Redesigning an antibody Fv against a response regulatory domain

The target is a response regulatory domain-containing protein from Methylobacterium.

Target sequence: MLDGRRVLIVEDEALVALELTEIVTGSNAHAVGPARTNREALALIDLEEIDVAILDLNLADGEATPTAECLIGKGVPVLICTGGVLPRAMRLMWPDLPILRKPLNPDRLVEALGALCAEPVGGGRM

Starting Fv, with heavy (HC) and light (LC) chains each numbered sequentially: VH: QVQLQQSGPRLVRPSQTLSLTCAISGDSIRSGGYIWSWIRQSPSRGLEWLGRTSYLAEWNDDYAVSVKSRITVNPDTSRNQFTLQLNSVTPEDTALYYCARSPNSQVRNRDYIHYWGQGTLVTVSS VL: QSALTQPASVSGSPGQSITISCTGTSSDTGGMNYVSWYQQHPDKAPKVLLYEVNKRPSGVSSRFSGSKSGNTASLTISGLQAEDQADYHCSSYADKDVLVFGGGTKLTVL

This is the structural model for those sequences.
């Protein structure tokens, strides 16, 4: 459930960024961005409250590692959306990083983002 | 209350396939942000991670190098269970096998609880 | 490829503090940010004591604490009690196997 959430979109391909924006806003959430570069993404992270981020691995100014490091360091959940494989360095730094493979399925994207934003459900843990 | 209940054979002959099942109650195997693992324990090698599967809108799996050519971990959402299949077993595969659920380190969940199955001692002997 | 090295055994008397080390290789230094510690009593499954080096799940005593320096993580048990007698395992993420365990440490409470 994304209602009212602020979703950062970091994607350098304009049509993909538009598709992501439409999916996010169609789920009654706020789209922050899109940002095409690490520089743009880092600026938005400084200015905006962000509940969850969608991050492509390759941006117009290089690999998205600086943006991922900033978001993860601030405790912002990150969903990697990629057509490739995570670089070895990122896998070792963040071994459980969530990945959704392209081509994107809107229902799966919303499900993944919702799971990343969800608070833990209390249960019979006693 | 989440519980993991194991089932499967306790004796398997060399060259055959070891198949174990871990049934989940109290939660869905599709609950986002969890990692479903098989781990075994023997006196000579201690605890040994074999493989995992994780769901966040789609399934992702990883396998230990030592068994990668012989192992499959399969989720079965309709039965709310996951299985271990280890092909071409030898006496070196004799061990106490555990299934486990652990939280994804990159997904924000409060008060993570790790669940383990009861263990299944499998002997591989002619 | 990476093995986690733990001492085979440690011992202590009730009330004392003891420390168990878990050392990886330099190639696993990033994975050591995700060290977990498990307590295992005889004939039982392991139980998580700590995750991400020093975080305690709900219900785990504050007598259990963790730290890390370089590629070595440490579990400290303060105020040692008889029921702490068990096997202790560490785990970390590694480059190729994703998750690796140490060889385990048998703690004897004298």

Nothing here has been assayed; every structure and every effect on binding is a model's prediction.

With HC A57S and E58D in CDR-H2 and HC D111E in CDR-H3, the antibody is predicted to bind far less avidly. In the starting design, which serves as the parent sequence, HC Ala57 rests against the target's helical Arg108, Glu111 and Ala112. HC Glu58 forms a salt bridge with target Arg108, touches Leu100 and hydrogen-bonds to the Arg101 backbone, while HC Asp111 only grazes target Arg125. A shorter acid at HC 58 may fall short of its partners, but the variant has no reliable pose, and no single change can be blamed. The parent sequence is kept.

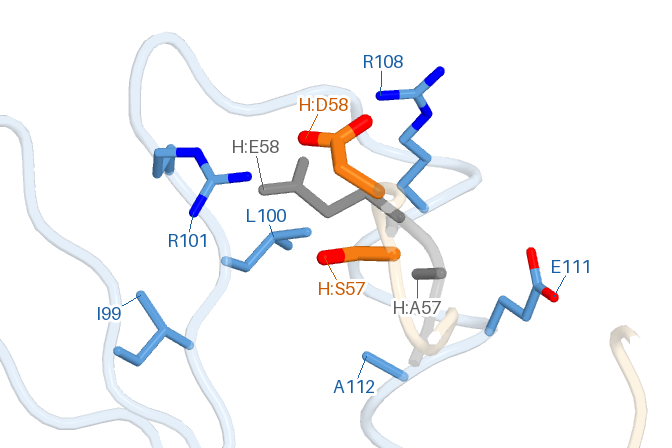
HC A57S and E58D are laid onto the parent pose near target Arg101, Arg108 and Glu111, with old side chains gray, new ones orange and target residues blue. Here and below, any dashes link polar atoms that lie close in one sampled model; the text goes by what most predictions agree on, which may be fewer bonds.

The next variant combines HC N104A, HC I113H and LC Y34H, and the model says it strengthens the interface. In CDR-L1, LC His34 keeps the tyrosine's hydrogen bond to the target's Met93 backbone and its contact with Pro95, and the smaller ring also lies against Met93. In CDR-H3, HC Ala104 still touches target Asp96 but gives up the asparagine's hydrogen bond to that backbone. HC 113 has no lasting contact before or after.

The pose shifts as well. HC Gln106 gains hydrogen bonds to the backbone of target Asp96 and Leu97, HC Leu56 trades target Ala112 and Leu116 for Asp96, and HC Tyr55 loses its hydrogen bond to target Glu111. A closer fit around the target's Asp96 loop may explain the gain, though the credit cannot be divided. This variant becomes the parent sequence.

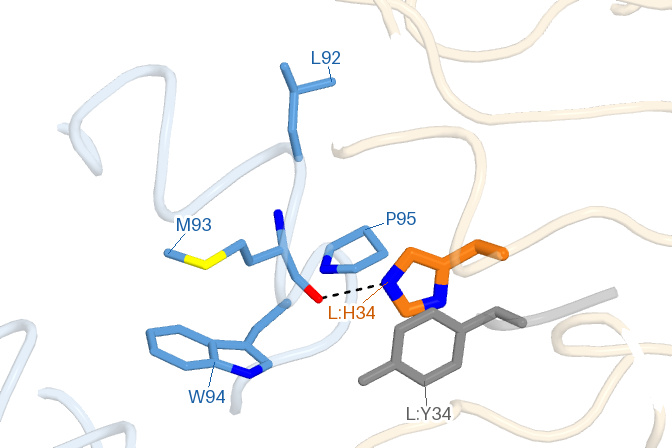
LC Y34H is shown with target Leu92, Met93, Trp94 and Pro95.

For HC G33R, HC Q106W and LC G30V together, the computed verdict is strongly affinity-reducing. In the parent, HC Gln106 lies against target Trp94, Asp96 and Leu97, its amide well suited to bonding with the loop's backbone. HC Gly33 in CDR-H1 has no stable contact, and LC Gly30 in CDR-L1 just brushes target Leu92. Each change adds bulk, and replacing glycine restricts a loop's shape, but without a dependable pose the cause stays open. The variant is dropped.

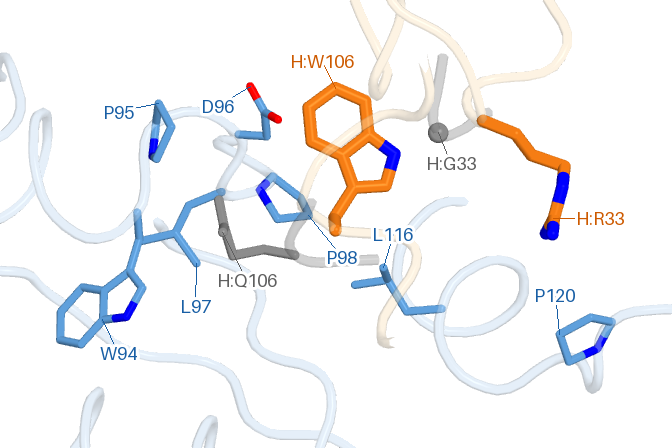
HC Q106W and G33R are laid onto the parent pose with target Trp94 through Pro98, Leu116 and Pro120.

Once HC R30Q, HC E58R and LC G30R are in the sequence, affinity is expected to be much lower. The parent pairs HC Arg30 of CDR-H1 with target Glu111, and HC Glu58 with target Arg101 and Arg108. The changes remove the first charge, reverse the second and add an arginine near target Leu92. Lost salt bridges and repulsion between arginines are plausible causes, although the variant cannot be placed with confidence. The parent sequence stands.

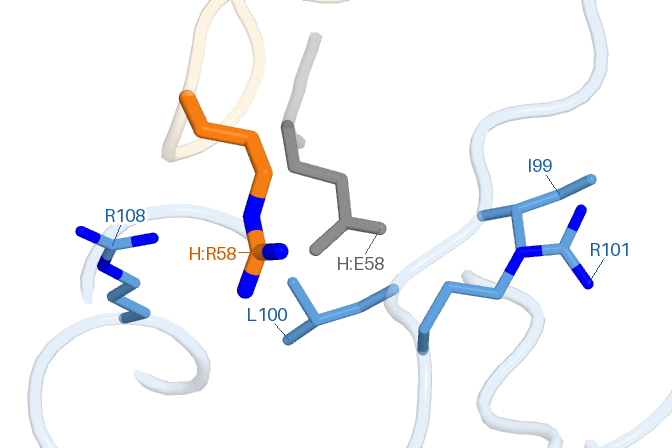
HC E58R is shown with target Ile99, Leu100, Arg101 and Arg108.

The combination of HC A57V, HC E58Q and LC Y93W greatly weakens predicted binding. Glutamine keeps the length of HC Glu58 but lacks the charge that attracts the target's arginines. Valine enlarges HC Ala57, which touches the target only lightly in this parent, and tryptophan enlarges the CDR-L3 ring resting on target Pro95. No trustworthy pose emerges to separate lost charge from crowding, and the changes are discarded.

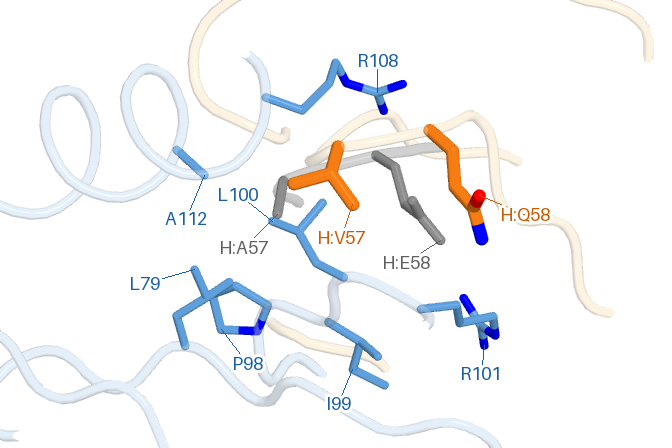
HC A57V and E58Q are laid onto the parent pose near target Pro98, Arg101, Arg108 and Ala112.

Taken alone, HC A57V has a predicted effect that is, in a word, neutral. Where alanine merely skims the surface, valine settles against the target's hydrophobic Leu79, Pro98, Ala112 and Leu116. Meanwhile HC Glu58 loses contact with target Leu100, and LC His34 with target Pro95, which may offset the new packing. Since valine is tolerated, suspicion for the preceding result moves toward HC E58Q or LC Y93W. The parent sequence is unchanged.

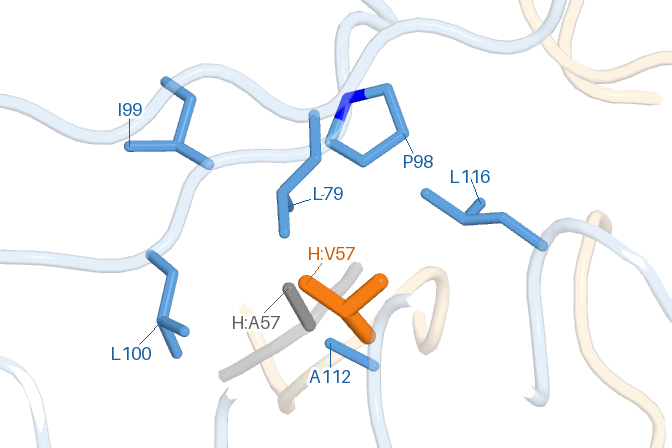
HC A57V is shown with target Leu79, Pro98, Ala112 and Leu116.

With HC A104S, HC N109G and LC H34N, the antibody is expected to hold the target far less tightly. Asparagine can still form hydrogen bonds, but it lacks the ring that LC His34 sets against target Met93 and Pro95. Serine adds a hydroxyl where HC Ala104 meets target Asp96. HC Asn109 scarcely reaches target Pro120 and Gly124, yet glycine there could loosen CDR-H3. These remain possibilities, because the variant's pose is uncertain. It is not carried forward.

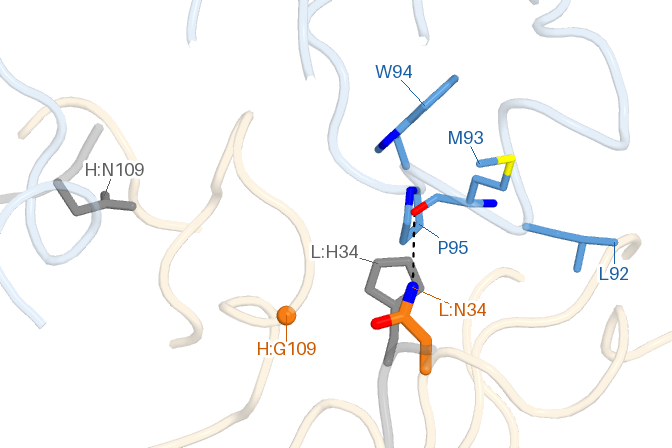
LC H34N and HC N109G are shown with target Leu92 through Pro95.

Another variant carries HC I35V, A57V and Q106W, and according to the model it strengthens the interface. HC Trp106 keeps the glutamine's contacts with target Asp96 and Leu97 and a hydrogen bond to the Asp96 backbone. It gives up target Trp94 and the bond to Leu97, but reaches Ile72, Pro98 and Leu116. HC Val35 in CDR-H1 touches target Asp96 as isoleucine does, and HC Val57, in a shifted pose, meets target Glu111 and Ala112.

Nearby, HC Arg52 gains packing against target Pro95 and Asp96, HC Leu56 moves from target Asp96 to Ala112, and HC Glu58 and Ala104 leave target Leu100 and Asp96 respectively. An indole offers both a broad nonpolar face and a hydrogen-bond donor, which seems to suit this site, but no variant isolates it. All three changes enter the parent sequence, including two seen earlier in rejected combinations.

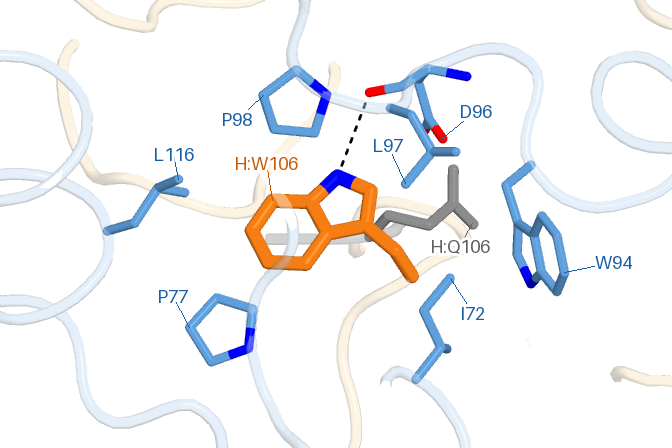
HC Q106W is shown with target Ile72, Asp96, Leu97, Pro98 and Leu116.

For HC G32V in CDR-H1, the computed verdict is affinity-enhancing. Glycine hardly reaches Glu119, in a target loop, whereas valine packs against it. The branched side chain probably covers the nonpolar stem of the glutamate, and it may also stiffen CDR-H1. Here the gain belongs to a single change, which joins the parent sequence.

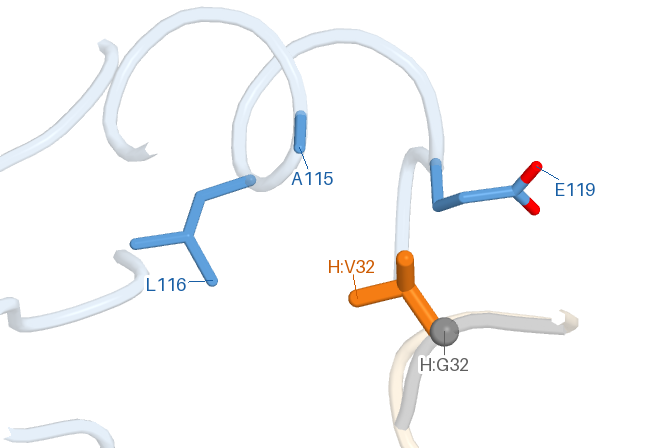
HC G32V is shown with target Ala115, Leu116 and Glu119.

Once HC R52H, S105V and R110Y are introduced, modelled affinity is much lower. HC Arg52 in CDR-H2 hydrogen-bonds to the target's Pro95 backbone and lies against Asp96, while the shorter histidine makes no lasting contact. In CDR-H3, HC Val105 keeps its contact with target Trp94 and its backbone bond to Asp96, but offers that acid only nonpolar packing in place of the serine's hydroxyl bond. HC 110 loses a faint touch on target Pro120, and HC Trp106 leaves target Ile72. The loss of polar partners around target Asp96 is the likeliest explanation. The parent is retained.

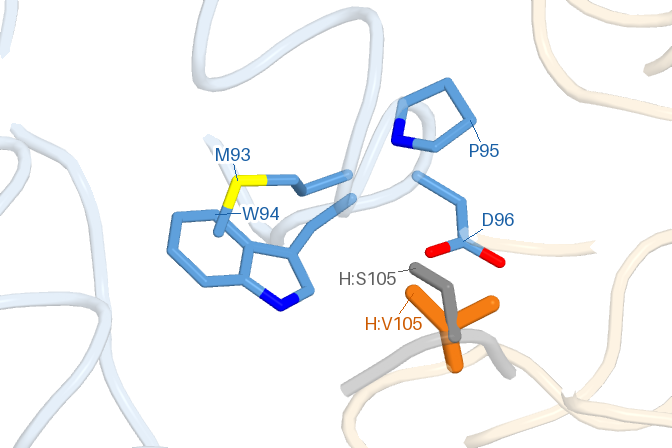
HC S105V is shown with target Met93, Trp94, Pro95 and Asp96.

Together, HC V57F, HC R110S and LC S27T sharply weaken predicted binding. HC Phe57 lies on target Leu100 and Arg101 instead of the valine's Glu111 and Ala112, and the pose shifts, suggesting that the ring is too large for the old site. LC Thr27 in CDR-L1 lacks the backbone hydrogen bond that serine makes to target Arg88. HC 110 stays marginal, grazing target Glu119 instead of Pro120. The variant is set aside.

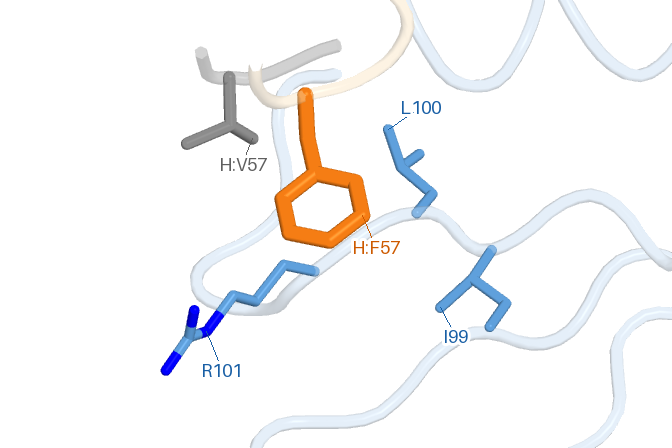
HC V57F is shown near target Ile99, Leu100 and Arg101, with the parent laid onto the variant's pose.

LC S26E, S27T and A94S have a joint predicted effect best summed up as neutral. LC 26 and 27 still bond to target Arg88 through their backbones, which may be why their side chains can vary. LC 94 in CDR-L3 only brushes target Leu92 either way, and LC Val98 loses contact with target Pro95 at no evident cost. The tolerance of LC S27T here points toward the HC changes in the previous variant. The parent sequence stays.

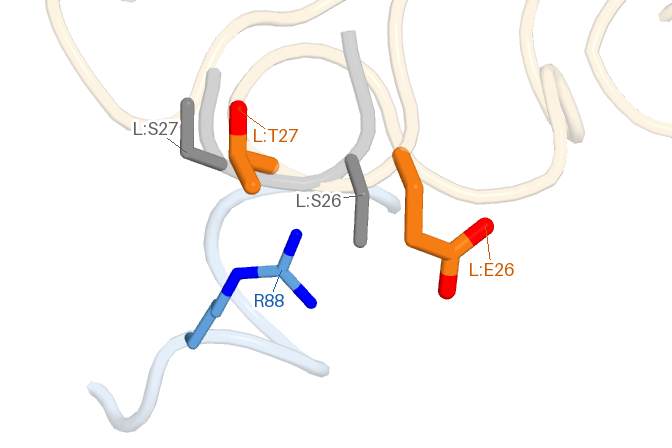
LC S26E and S27T are shown with target Arg88.

With LC G30V alone, the antibody is predicted to bind much as before. Glycine grazes target Arg88 and Leu92, valine grazes only Leu92, and LC Ser26 loses its backbone bond to target Arg88. The change is not adopted. Since this valine and HC Trp106 can each be accommodated, HC G33R becomes the main suspect in the variant that combined them, though the parent has changed since then.

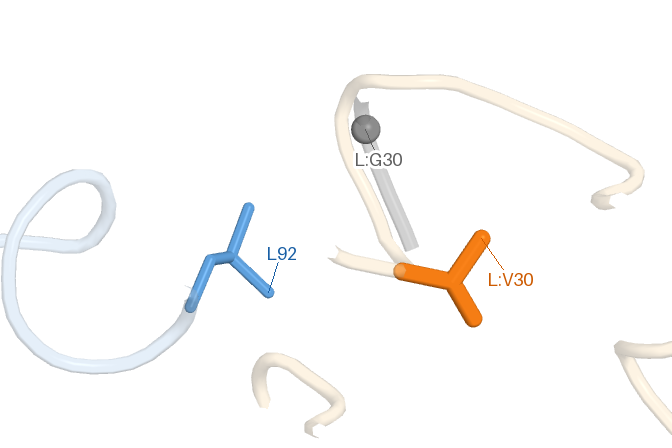
LC G30V is shown near target Leu92, with the parent laid onto the variant's pose.

The model says LC V98A in CDR-L3 leaves the interface about as strong as it was. Alanine still rests against target Pro95, so the valine's extra methyl groups appear to add little. The parent sequence keeps valine.

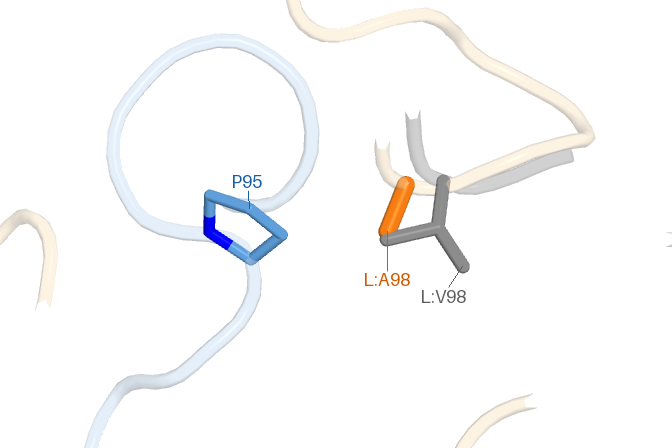
LC V98A is shown with target Pro95.

For HC V32S, S102L and W106Q, the prediction reads strongly affinity-reducing. HC Ser32 loses the valine's packing on target Glu119 and only skims Pro120 and Val121. HC Gln106 retains target Ile72, Asp96 and Leu97, but loses Pro98, Leu116 and the bond to the Asp96 backbone. HC 102 in CDR-H3 has no stable contact in either form, so contacts cannot explain any part it plays. As the pose shifts, HC Leu56 trades target Leu116 for Asp96, and HC Val57 trades target Glu111 for Leu79 and Pro98. The result fits a need for nonpolar packing at HC 32 and 106 without separating the two, and the variant is rejected.

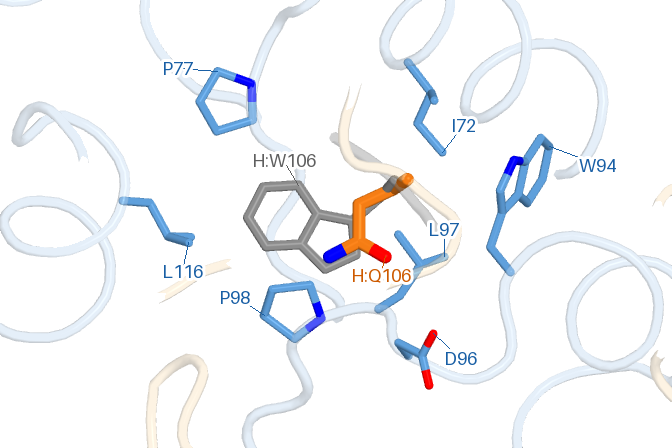
HC W106Q is shown with target Ile72, Asp96, Leu97, Pro98 and Leu116.

The best design overall carries HC G32V, I35V, A57V, N104A, Q106W and I113H with LC Y34H. It is predicted to bind far better than the starting design, and its interface is modelled with confidence.

Final sequence: VH: QVQLQQSGPRLVRPSQTLSLTCAISGDSIRSVGYVWSWIRQSPSRGLEWLGRTSYLVEWNDDYAVSVKSRITVNPDTSRNQFTLQLNSVTPEDTALYYCARSPASWVRNRDYHHYWGQGTLVTVSS VL: QSALTQPASVSGSPGQSITISCTGTSSDTGGMNHVSWYQQHPDKAPKVLLYEVNKRPSGVSSRFSGSKSGNTASLTISGLQAEDQADYHCSSYADKDVLVFGGGTKLTVL

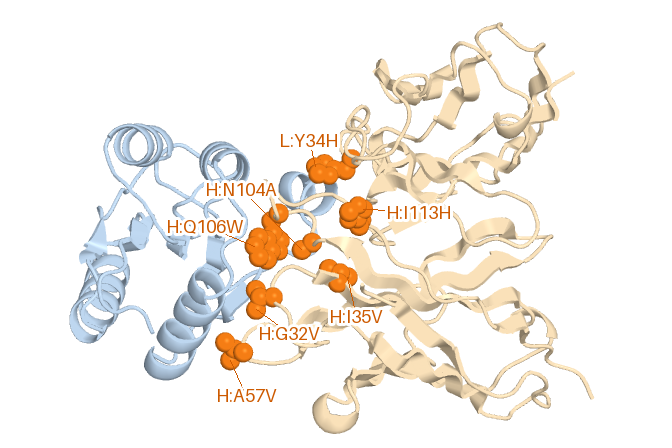
The whole final complex is shown with the target pale blue, the antibody pale orange and side chains that differ from the start as orange spheres.

The predictions favor a binder that gives the target's Trp94 to Pro98 loop polar partners and covers the nonpolar surface beside it. That means a long donor such as arginine at HC 52, a small hydroxyl at HC 105 and a large aromatic donor at HC 106, with rings at LC 34 and LC 93 against target Met93. Aliphatic side chains suit the flanks: valine at HC 32 and 35, leucine at HC 56, and alanine or valine at HC 57. Acids face the target's arginines, HC Glu58 pairing with target Arg108 and LC Asp95 with target Arg88 and Arg91.

LC 26, 27, 94 and 98 appear to allow some variation. The predictions argue against shortening, neutralizing or reversing HC Glu58, stripping hydrogen-bond donors from around the target's Asp96 loop, removing the ring at LC 34, or placing a bulky residue at HC 33 or 57. Each of these cautions is inferred from changes made in combination.